User: The target is a helix-turn-helix domain-containing protein from Escherichia.

Target sequence: MSDNNIIGIGEVARMFGVHRQTITKWLDSIPGFPQPFTPQVKGLHQKWYKHEITEYMERNKTRKSGRTTTDNI

Starting binder: MSIEEIVIEIFIRVGKEHGYRVSAIASDNGSPSFIEADVEIVDKETGLRIRRRAFIPKKEKPAEDTIKDFFSDVVPTLMAEKAKKESQ

Predicted complex (target, then binder):
Amino acid sequence: MSDNNIIGIGEVARMFGVHRQTITKWLDSIPGFPQPFTPQVKGLHQKWYKHEITEYMERNKTRKSGRTTTDNI
Amino acid sequence: MSIEEIVIEIFIRVGKEHGYRVSAIASDNGSPSFIEADVEIVDKETGLRIRRRAFIPKKEKPAEDTIKDFFSDVVPTLMAEKAKKESQ
């Protein structure tokens, strides 16, 4: 139904909690990272189907341990 | 040292270099590529605090690059927005 929501690099970055420049780096450096469906041409904004991003993020979702560390000043 | 511990240590070290106190929880959720980090960041000068969830690559160098960009741009932007909101 709404599986065809289209998002730009800014929303992708917000979903991962990182800078948009970081997403640009990941396109070239992380195997299997979701690629924009738009051509990489001057003047065209990079676009994704949102479900490709959410499916990628959920594909590997298994809860494990974490740690809390505080820097004391 | 586990990758979770490495990521937390980078957050604390880089955050400190930028004038922040950092508390972080990192979870390896079985992803081949990413650690999820839930981070609370306190500006030592202003006392302002923010919380952010970030996905961090499971390799040390990309993780460090990501966290450096995070503290160089994402955090100051969020802190400035919060400071403006609270000053009114």
């Amino acid at each position: 139904m709404s599986d065809n929501n289209i998002i730009g690099i800014g929303e992708v970055a917000r979903m991962f909690g990182v800078h948009r420049q970081t997403i640009t780096k990941w396109l070239d450096s992380i195997p299997g990272f979701p690629q924009p469906f738009t051509p990489q041409v001057k003047g065209l904004h990079q676009k994704w189907y949102k479900h490709e991003i959410t499916e990628y993020m959920e594909r590997n979702k298994t809860r494990k341990s974490g740690r809390t560390t505080t820097d004391n000043i | 040292m586990s990758i979770e511990e490495i990521v937390i240590e980078i957050f604390i070290r880089v955050g400190k270099e930028h004038g922040y106190r950092v508390s972080a929880i990192a979870s390896d959720n079985g992803s081949p590529s990413f650690i999820e980090a839930d981070v609370e960041i306190v500006d030592k000068e202003t006392g302002l605090r923010i919380r952010r969830r970030a996905f961090i690559p499971k390799k040390e160098k990309p993780a460090e690059d990501t966290i450096k960009d995070f503290f160089s741009d994402v955090v100051p932007t969020l802190m400035a927005e919060k400071a403006k909101k609270e000053s009114q």

All structures and binding outcomes here are computed predictions, not measurements.

With E5W, I12N and S33Y, would the binder hold the target more firmly?

Model: No, it is predicted to hold far less firmly. Originally, binder Glu5 and Ile12 make no consistent contact, and Ser33 only grazes target Ile30 and Tyr56. The new design has no reliable docked structure, so the cause is unclear, though tyrosine may be too bulky at 33.

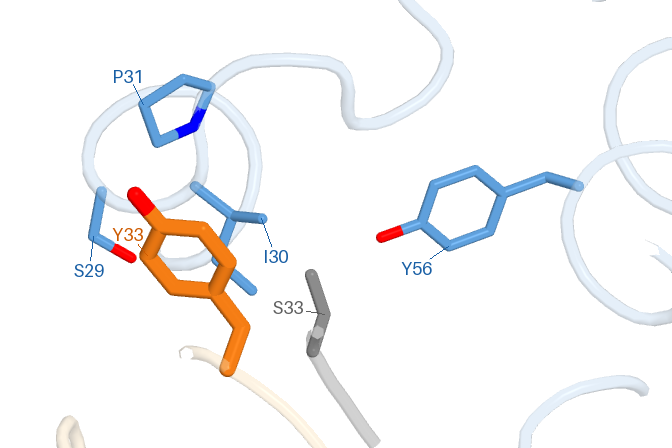
S33Y near target Ile30 and Tyr56, with the old side chain gray, the new one orange and target residues blue. Throughout, dashed lines are the polar contacts of just the one model drawn; the discussion ignores those that don't recur across predictions.

User: Can I order A26S, S33A and F34V without worrying about losing binding?

Model: No, predicted binding drops sharply, and no convincing complex forms. Binder Ala26 and Ser33 start with marginal contacts, but Phe34 rests against target Trp26, Ile30, Phe33 and Tyr56. Valine probably covers too little of that hydrophobic patch, although its effect isn't isolated.

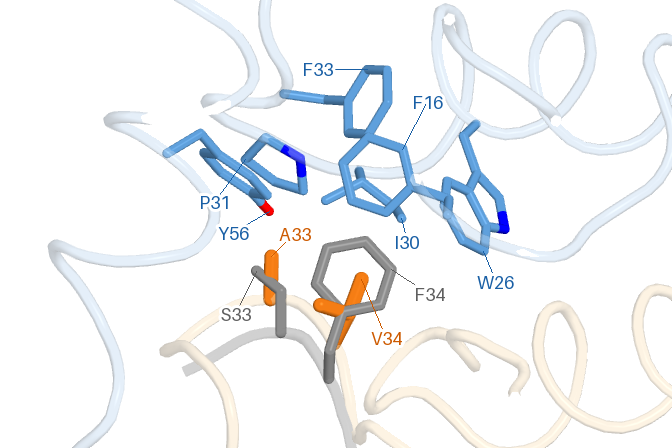
F34V and S33A near target Trp26, Ile30, Phe33 and Tyr56.

User: Would E5V, F55M and F70R make a stronger or a weaker candidate?

Model: Weaker, by prediction, with no dependable placement. In the starting design, binder Phe55 lies against target Phe16 and Met57, and its backbone hydrogen-bonds to Phe16. Losing that ring may hurt, as may putting a charge at binder position 70, which skims target Gly17.

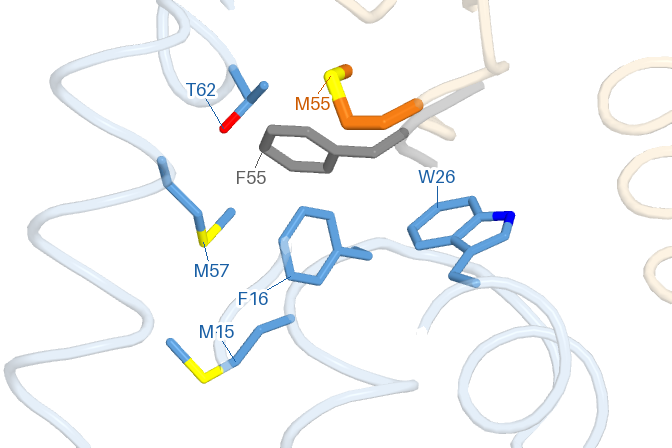
F55M near target Phe16 and Met57.

User: Would the binder bind better or worse after K16Y and S23T?

Model: Worse, according to the model, which cannot place it confidently. Binder Lys16 in the first helix has no lasting contact, and Ser23 in the first strand only brushes target Thr70, so the contacts don't explain the loss.

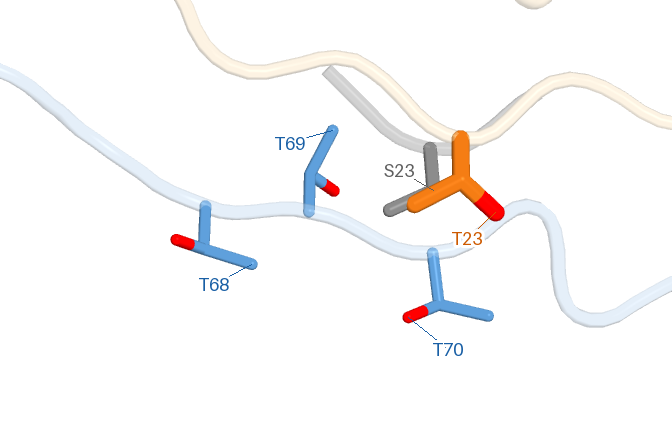
S23T near target Thr68, Thr69 and Thr70.

User: Is binding lower or higher after D28I, G30N and R53A?

Model: Much lower in the prediction, with the docking uncertain. All three start as light contacts: binder Asp28 with target Lys64, Gly30 with target Asn60 and Thr62, and Arg53 with target Phe16 and Gly17. Changing the first two might distort the loop after the binder's first strand.

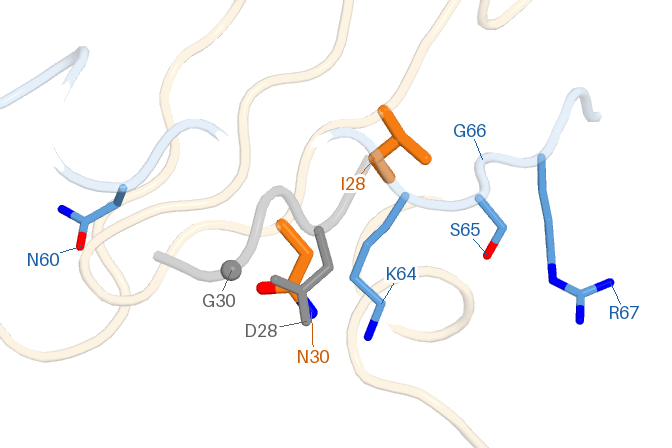
D28I and G30N, overlaid on the earlier pose, near target Asn60 and Lys64.

User: True or false: A26H and D69Y would cost the binder some binding.

Model: True, the expected loss is large, and no trustworthy arrangement emerges. Binder Asp69, in the second helix, forms a salt bridge with target Lys25 that tyrosine cannot make. That is a plausible cause, though histidine also adds bulk near target Gly66 and Arg67.

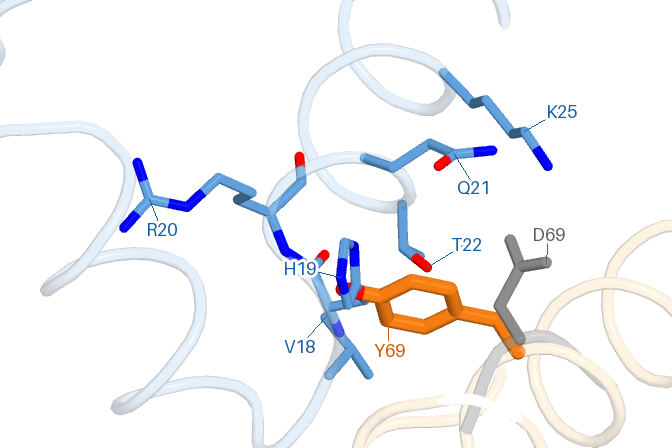
D69Y, overlaid on the earlier pose, near target Thr22 and Lys25.

User: Would S27E and F55W give the binder a firmer hold?

Model: Yes, the modelled hold is firmer, and this design becomes the running best. Binder Trp55, in the third strand, keeps phenylalanine's contacts with target Phe16 and Met57, while its larger ring also reaches Asn60 and Lys61. Binder Glu27 adds slight contact with target Arg67 and Thr69, where serine had nothing steady. Either replacement could contribute.

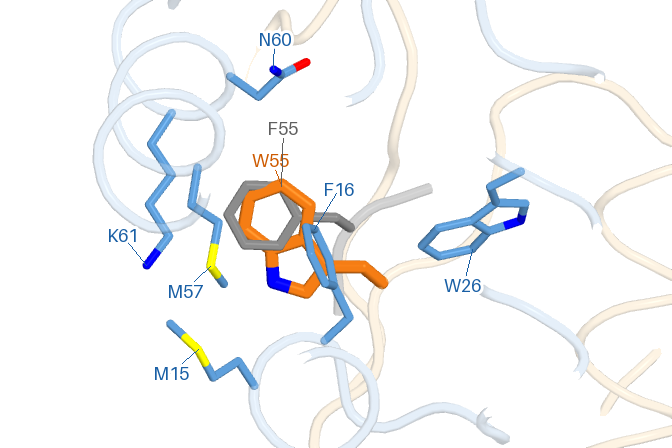
F55W near target Phe16, Met57, Asn60 and Lys61.

User: Can I add E4L, S33V and D69E without risking binding?

Model: Yes, binding is predicted to improve, so all three join the running best. The longer binder Glu69 keeps the salt bridge to target Lys25, adds a hydrogen bond to Thr22 and leans on His19. Binder Val33 meets target Ile30 more fully than serine, and Leu4 just reaches target Thr69. The binder also shifts, with its Ser72 replacing its Asp73 as the hydrogen-bond partner of target His19, so the credit can't be divided.

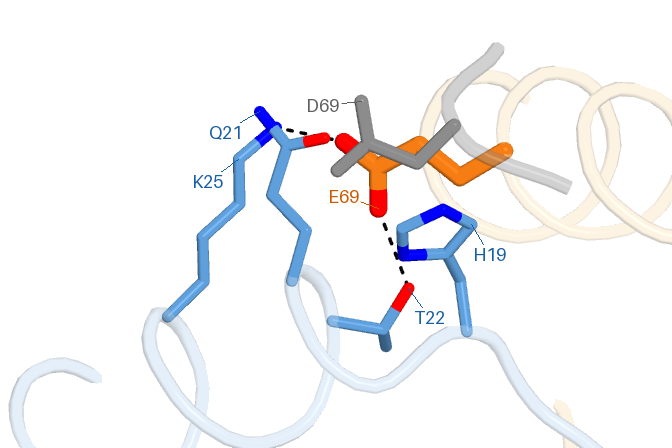
D69E near target His19, Thr22 and Lys25.

User: Do V33Y and S72H make a stronger or a weaker candidate?

Model: Far weaker, the prediction suggests, with no well-defined complex. The replacements remove binder Val33, which sits against target Ile30, and Ser72, which hydrogen-bonds to target His19. Tyrosine at 33 again accompanies a large loss, hinting at limited room, but it is never tested alone.

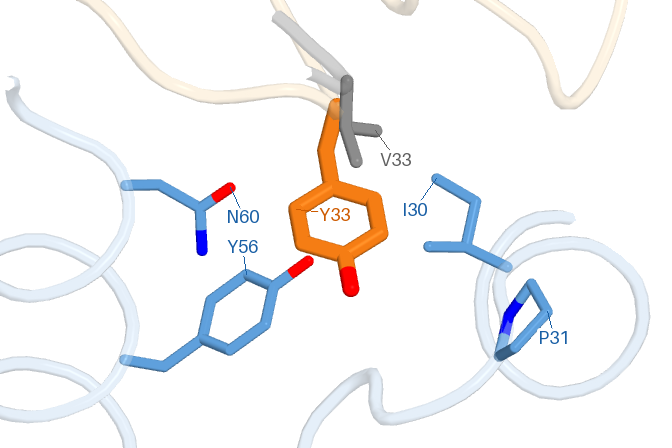
V33Y, overlaid on the earlier pose, near target Ile30 and Tyr56.

User: Does it bind better or worse after I8Y, N29H and D73T?

Model: Worse, as modelled. Binder Asn29 makes backbone hydrogen bonds with target Thr62, whereas His29 only skims target residues 63 to 65, which may loosen the loop. Binder position 8 trades contact with target Asp71 for a hydrogen bond to Thr68, and binder Thr73 stays against target His19.

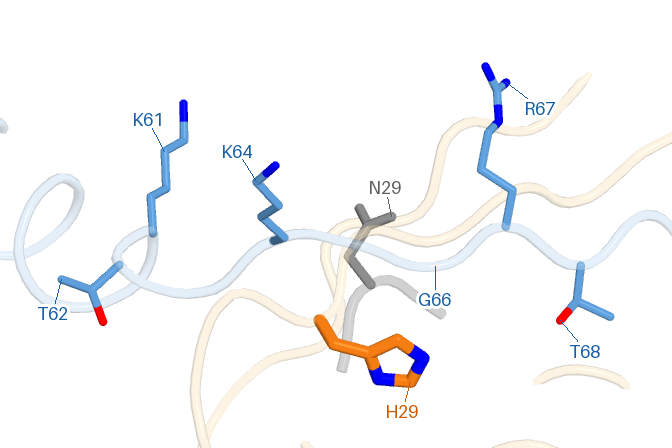
N29H near target Lys61, Thr62 and Lys64.

User: Is binding lower or higher with A26L, F34L and F70L?

Model: Predicted binding is far lower, and the binder's position is unresolved. Binder Ala26 and Phe70 make only faint contacts in the running best, while Phe34 covers target Trp26, Ile30, Tyr56 and Asn60. As with valine, leucine may be a poor substitute for a ring on this aromatic patch.

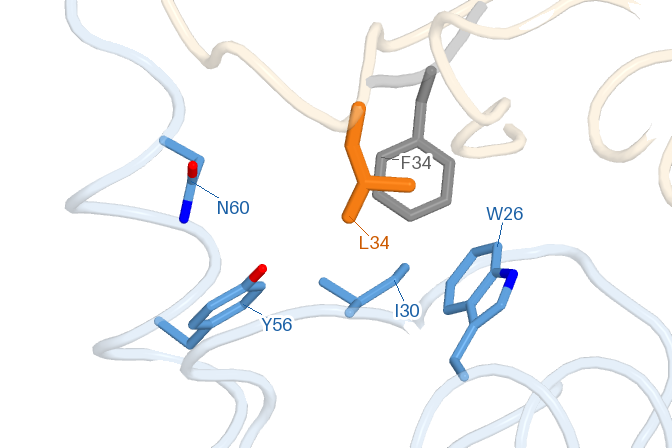
F34L near target Trp26, Ile30, Tyr56 and Asn60.

User: True or false: I12L and E36D would cost some binding.

Model: True, by prediction. Binder position 12 moves from target Ile73 to Thr70 and Asn72, and the first strand gains backbone hydrogen bonds to target Thr68 and Thr70. However, the shorter binder Asp36 loses glutamate's light contact with target Lys61, and binder Trp55 loses that lysine too, which may outweigh the gains.

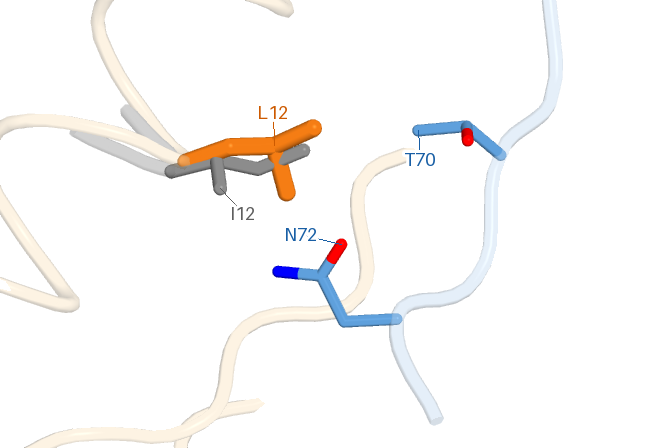
I12L near target Thr70 and Asn72, with the old binder overlaid on the new pose.

User: With A26F, E27R and E69D, would the hold be firmer?

Model: No, the computed hold is less firm. Binder Phe26 gains a backbone hydrogen bond with target Thr68, Arg27 meets target Thr62, and Asp69 keeps the polar links to target Thr22 and Lys25. Yet position 69 nestles less closely against that lysine, and binder Val33 leaves target Ile30. With gains and losses mixed, no single cause stands out.

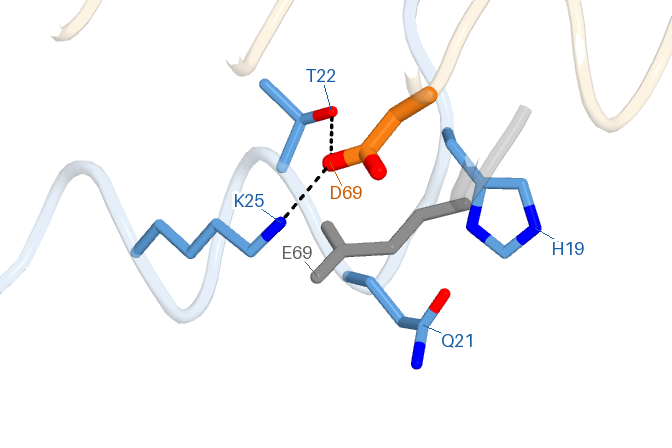
E69D near target His19, Thr22 and Lys25.

User: Can I order A24V, N29R and E69K and expect to keep binding?

Model: No, binding is expected to fall steeply, with no credible docking. Lysine at binder position 69 puts a positive charge where glutamate pairs with target Lys25, so repulsion is a likely factor. Replacing binder Asn29 may also disturb its backbone bonds to target Thr62. Binder Ala24 has little contact to lose.

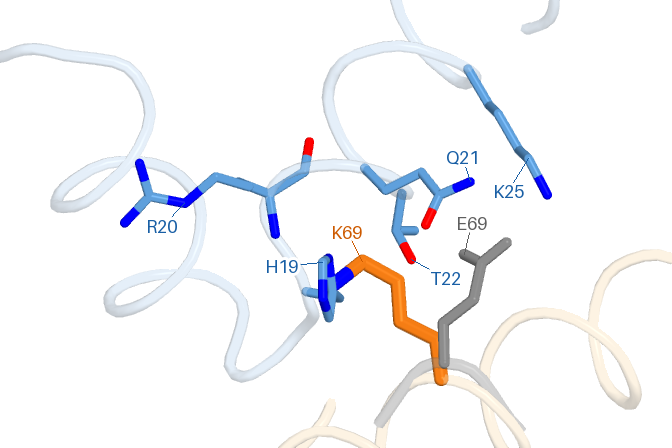
E69K, overlaid on the earlier pose, near target His19, Thr22 and Lys25.

User: Is a design with D28H and R53Q a stronger or a weaker candidate?

Model: Weaker, the model suggests. Binder position 28 swaps a glancing contact with target Arg67 for a hydrogen bond with Thr62, while Gln53 stays as peripheral as arginine. Elsewhere, binder Val33 loses target Ile30 and binder Trp55 loses target Lys61, which may matter more.

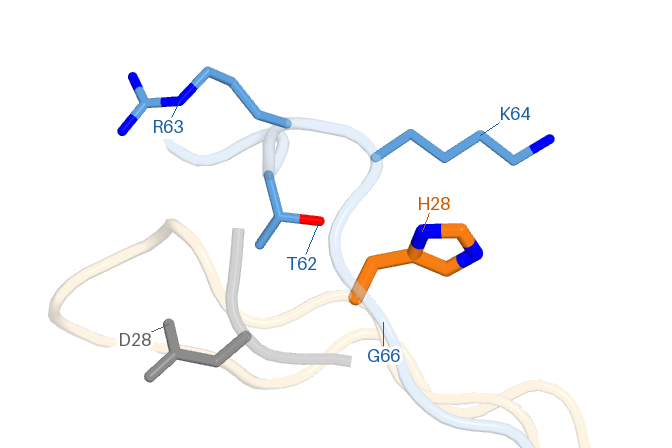
D28H near target Thr62 and Arg63, with the old binder overlaid on the new pose.

User: Would it bind better or worse after I8V, A24Y and E27L?

Model: Much worse, it is predicted. Binder Val8 loses isoleucine's contact with target Asp71, and Tyr24 and Leu27 only brush the target's strand. Binder Val33 also parts from target Ile30, and binder Glu69 sits less snugly on target Lys25. These changes don't clearly explain so large a drop.

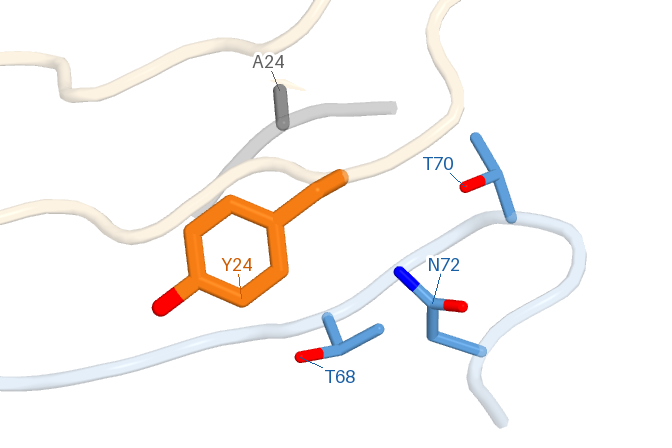
A24Y near target Thr68, Thr70 and Asn72, with the old binder overlaid on the new pose.

User: Is binding lower or higher after A24L and G30S?

Model: Lower, as computed. Binder Ser30 gains a hydrogen bond to target Thr62, but Leu24, like alanine, hardly engages the target's strand. The binder shifts and its Val33 loses target Ile30, so the new bond may come at the expense of the overall fit.

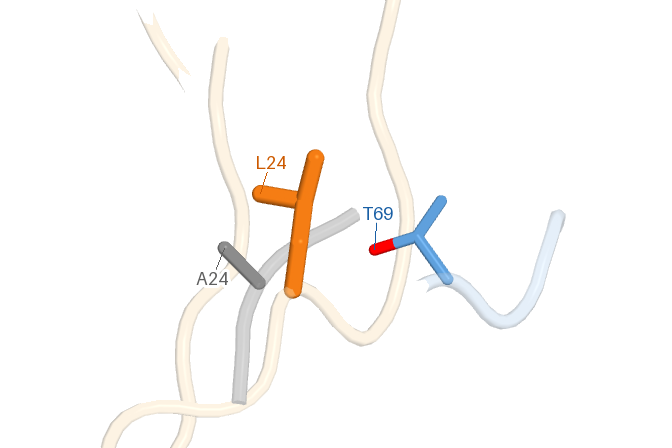
A24L near target Thr69, with the old binder overlaid on the new pose.

User: True or false: I8G, I12L and I25T would cost some binding.

Model: False, predicted binding rises greatly, making this the running best. Binder Ile25 simply rests on target Thr70, whereas Thr25 hydrogen-bonds to Thr69 and lies against Arg67. Binder Leu12 moves from target Ile73 to Thr70, Asp71 and Asn72. Binder Gly8 gives up target Asp71, perhaps making room for the target's strand, whose Asn72 and Ile73 now meet binder Arg21. Leu12 also appears in a weaker design, so the combination probably matters.

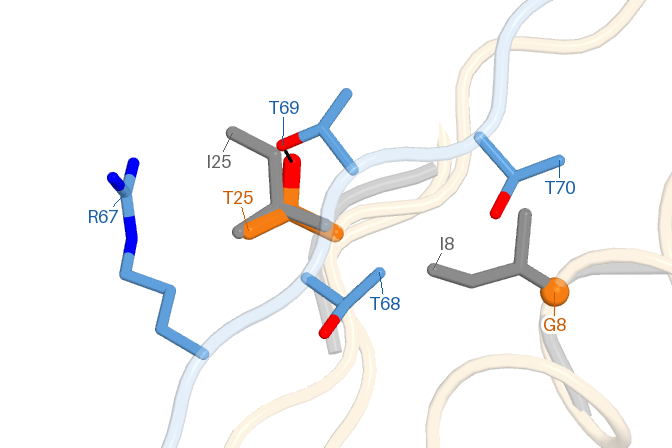
I25T and I8G near target Arg67, Thr68, Thr69 and Thr70.

User: Would V22I, A26Y and S72F make the hold firmer?

Model: No, it is predicted to be less firm. Binder positions 22 and 26 keep their backbone bonds to target Asn72 and Thr68. Binder Tyr26 adds a hydrogen bond to target Thr70, and Phe72 settles against target His19 and Gln21. But binder Leu4 loses target Arg67, and binder Leu12 and Ser23 lose target Asp71, so the added bulk may unseat the target's strand.

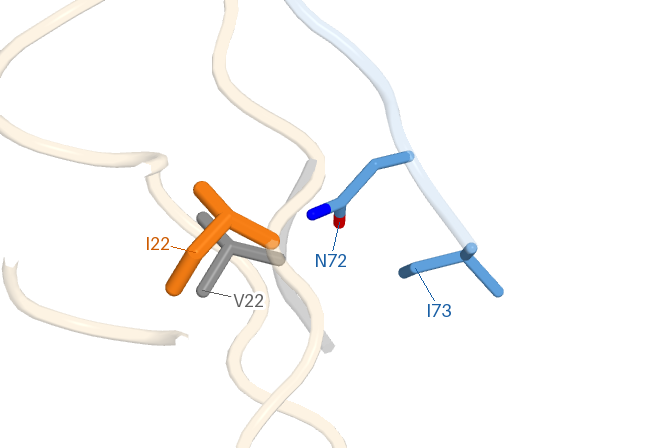
V22I near target Asn72 and Ile73.

User: Which design is best overall, and what does this target want?

Model: The best carries E4L, I8G, I12L, I25T, S27E, S33V, F55W and D69E, and is predicted to bind far better than the start.

Its sequence: MSILEIVGEIFLRVGKEHGYRVSATAEDNGSPVFIEADVEIVDKETGLRIRRRAWIPKKEKPAEDTIKEFFSDVVPTLMAEKAKKESQ

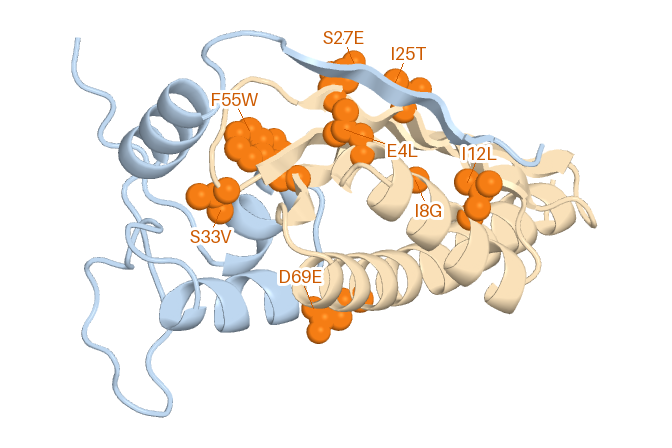
The final complex, with the target pale blue, the binder pale orange and side chains that differ from the start as orange spheres.

The predictions favor a binder strand that pairs with the target's C-terminal stretch, through backbone hydrogen bonds from binder positions 22, 24, 26 and 28. Binder Thr25 supplies a hydroxyl for target Thr69, Glu27 a salt bridge to target Arg67, and Leu4 and Leu12 flank the pairing, with glycine at 8. The loop's Asn29 and Gly30 extend the backbone bonding to target Thr62 and Arg63.

On the target's helical body, they favor aromatic rings at binder position 34, against target Trp26, Ile30, Phe33 and Tyr56, and at 55, against target Phe16 and Met57. A compact hydrophobic residue suits binder position 33, and glutamates at 36 and 69 pair with target Lys61 and Lys25.

They disfavor designs with non-aromatic residues at binder positions 34 or 55, tyrosine at 33, no acid at 69, or larger side chains at 24, 26 or 30. Since every replacement comes with others, these preferences remain inferences.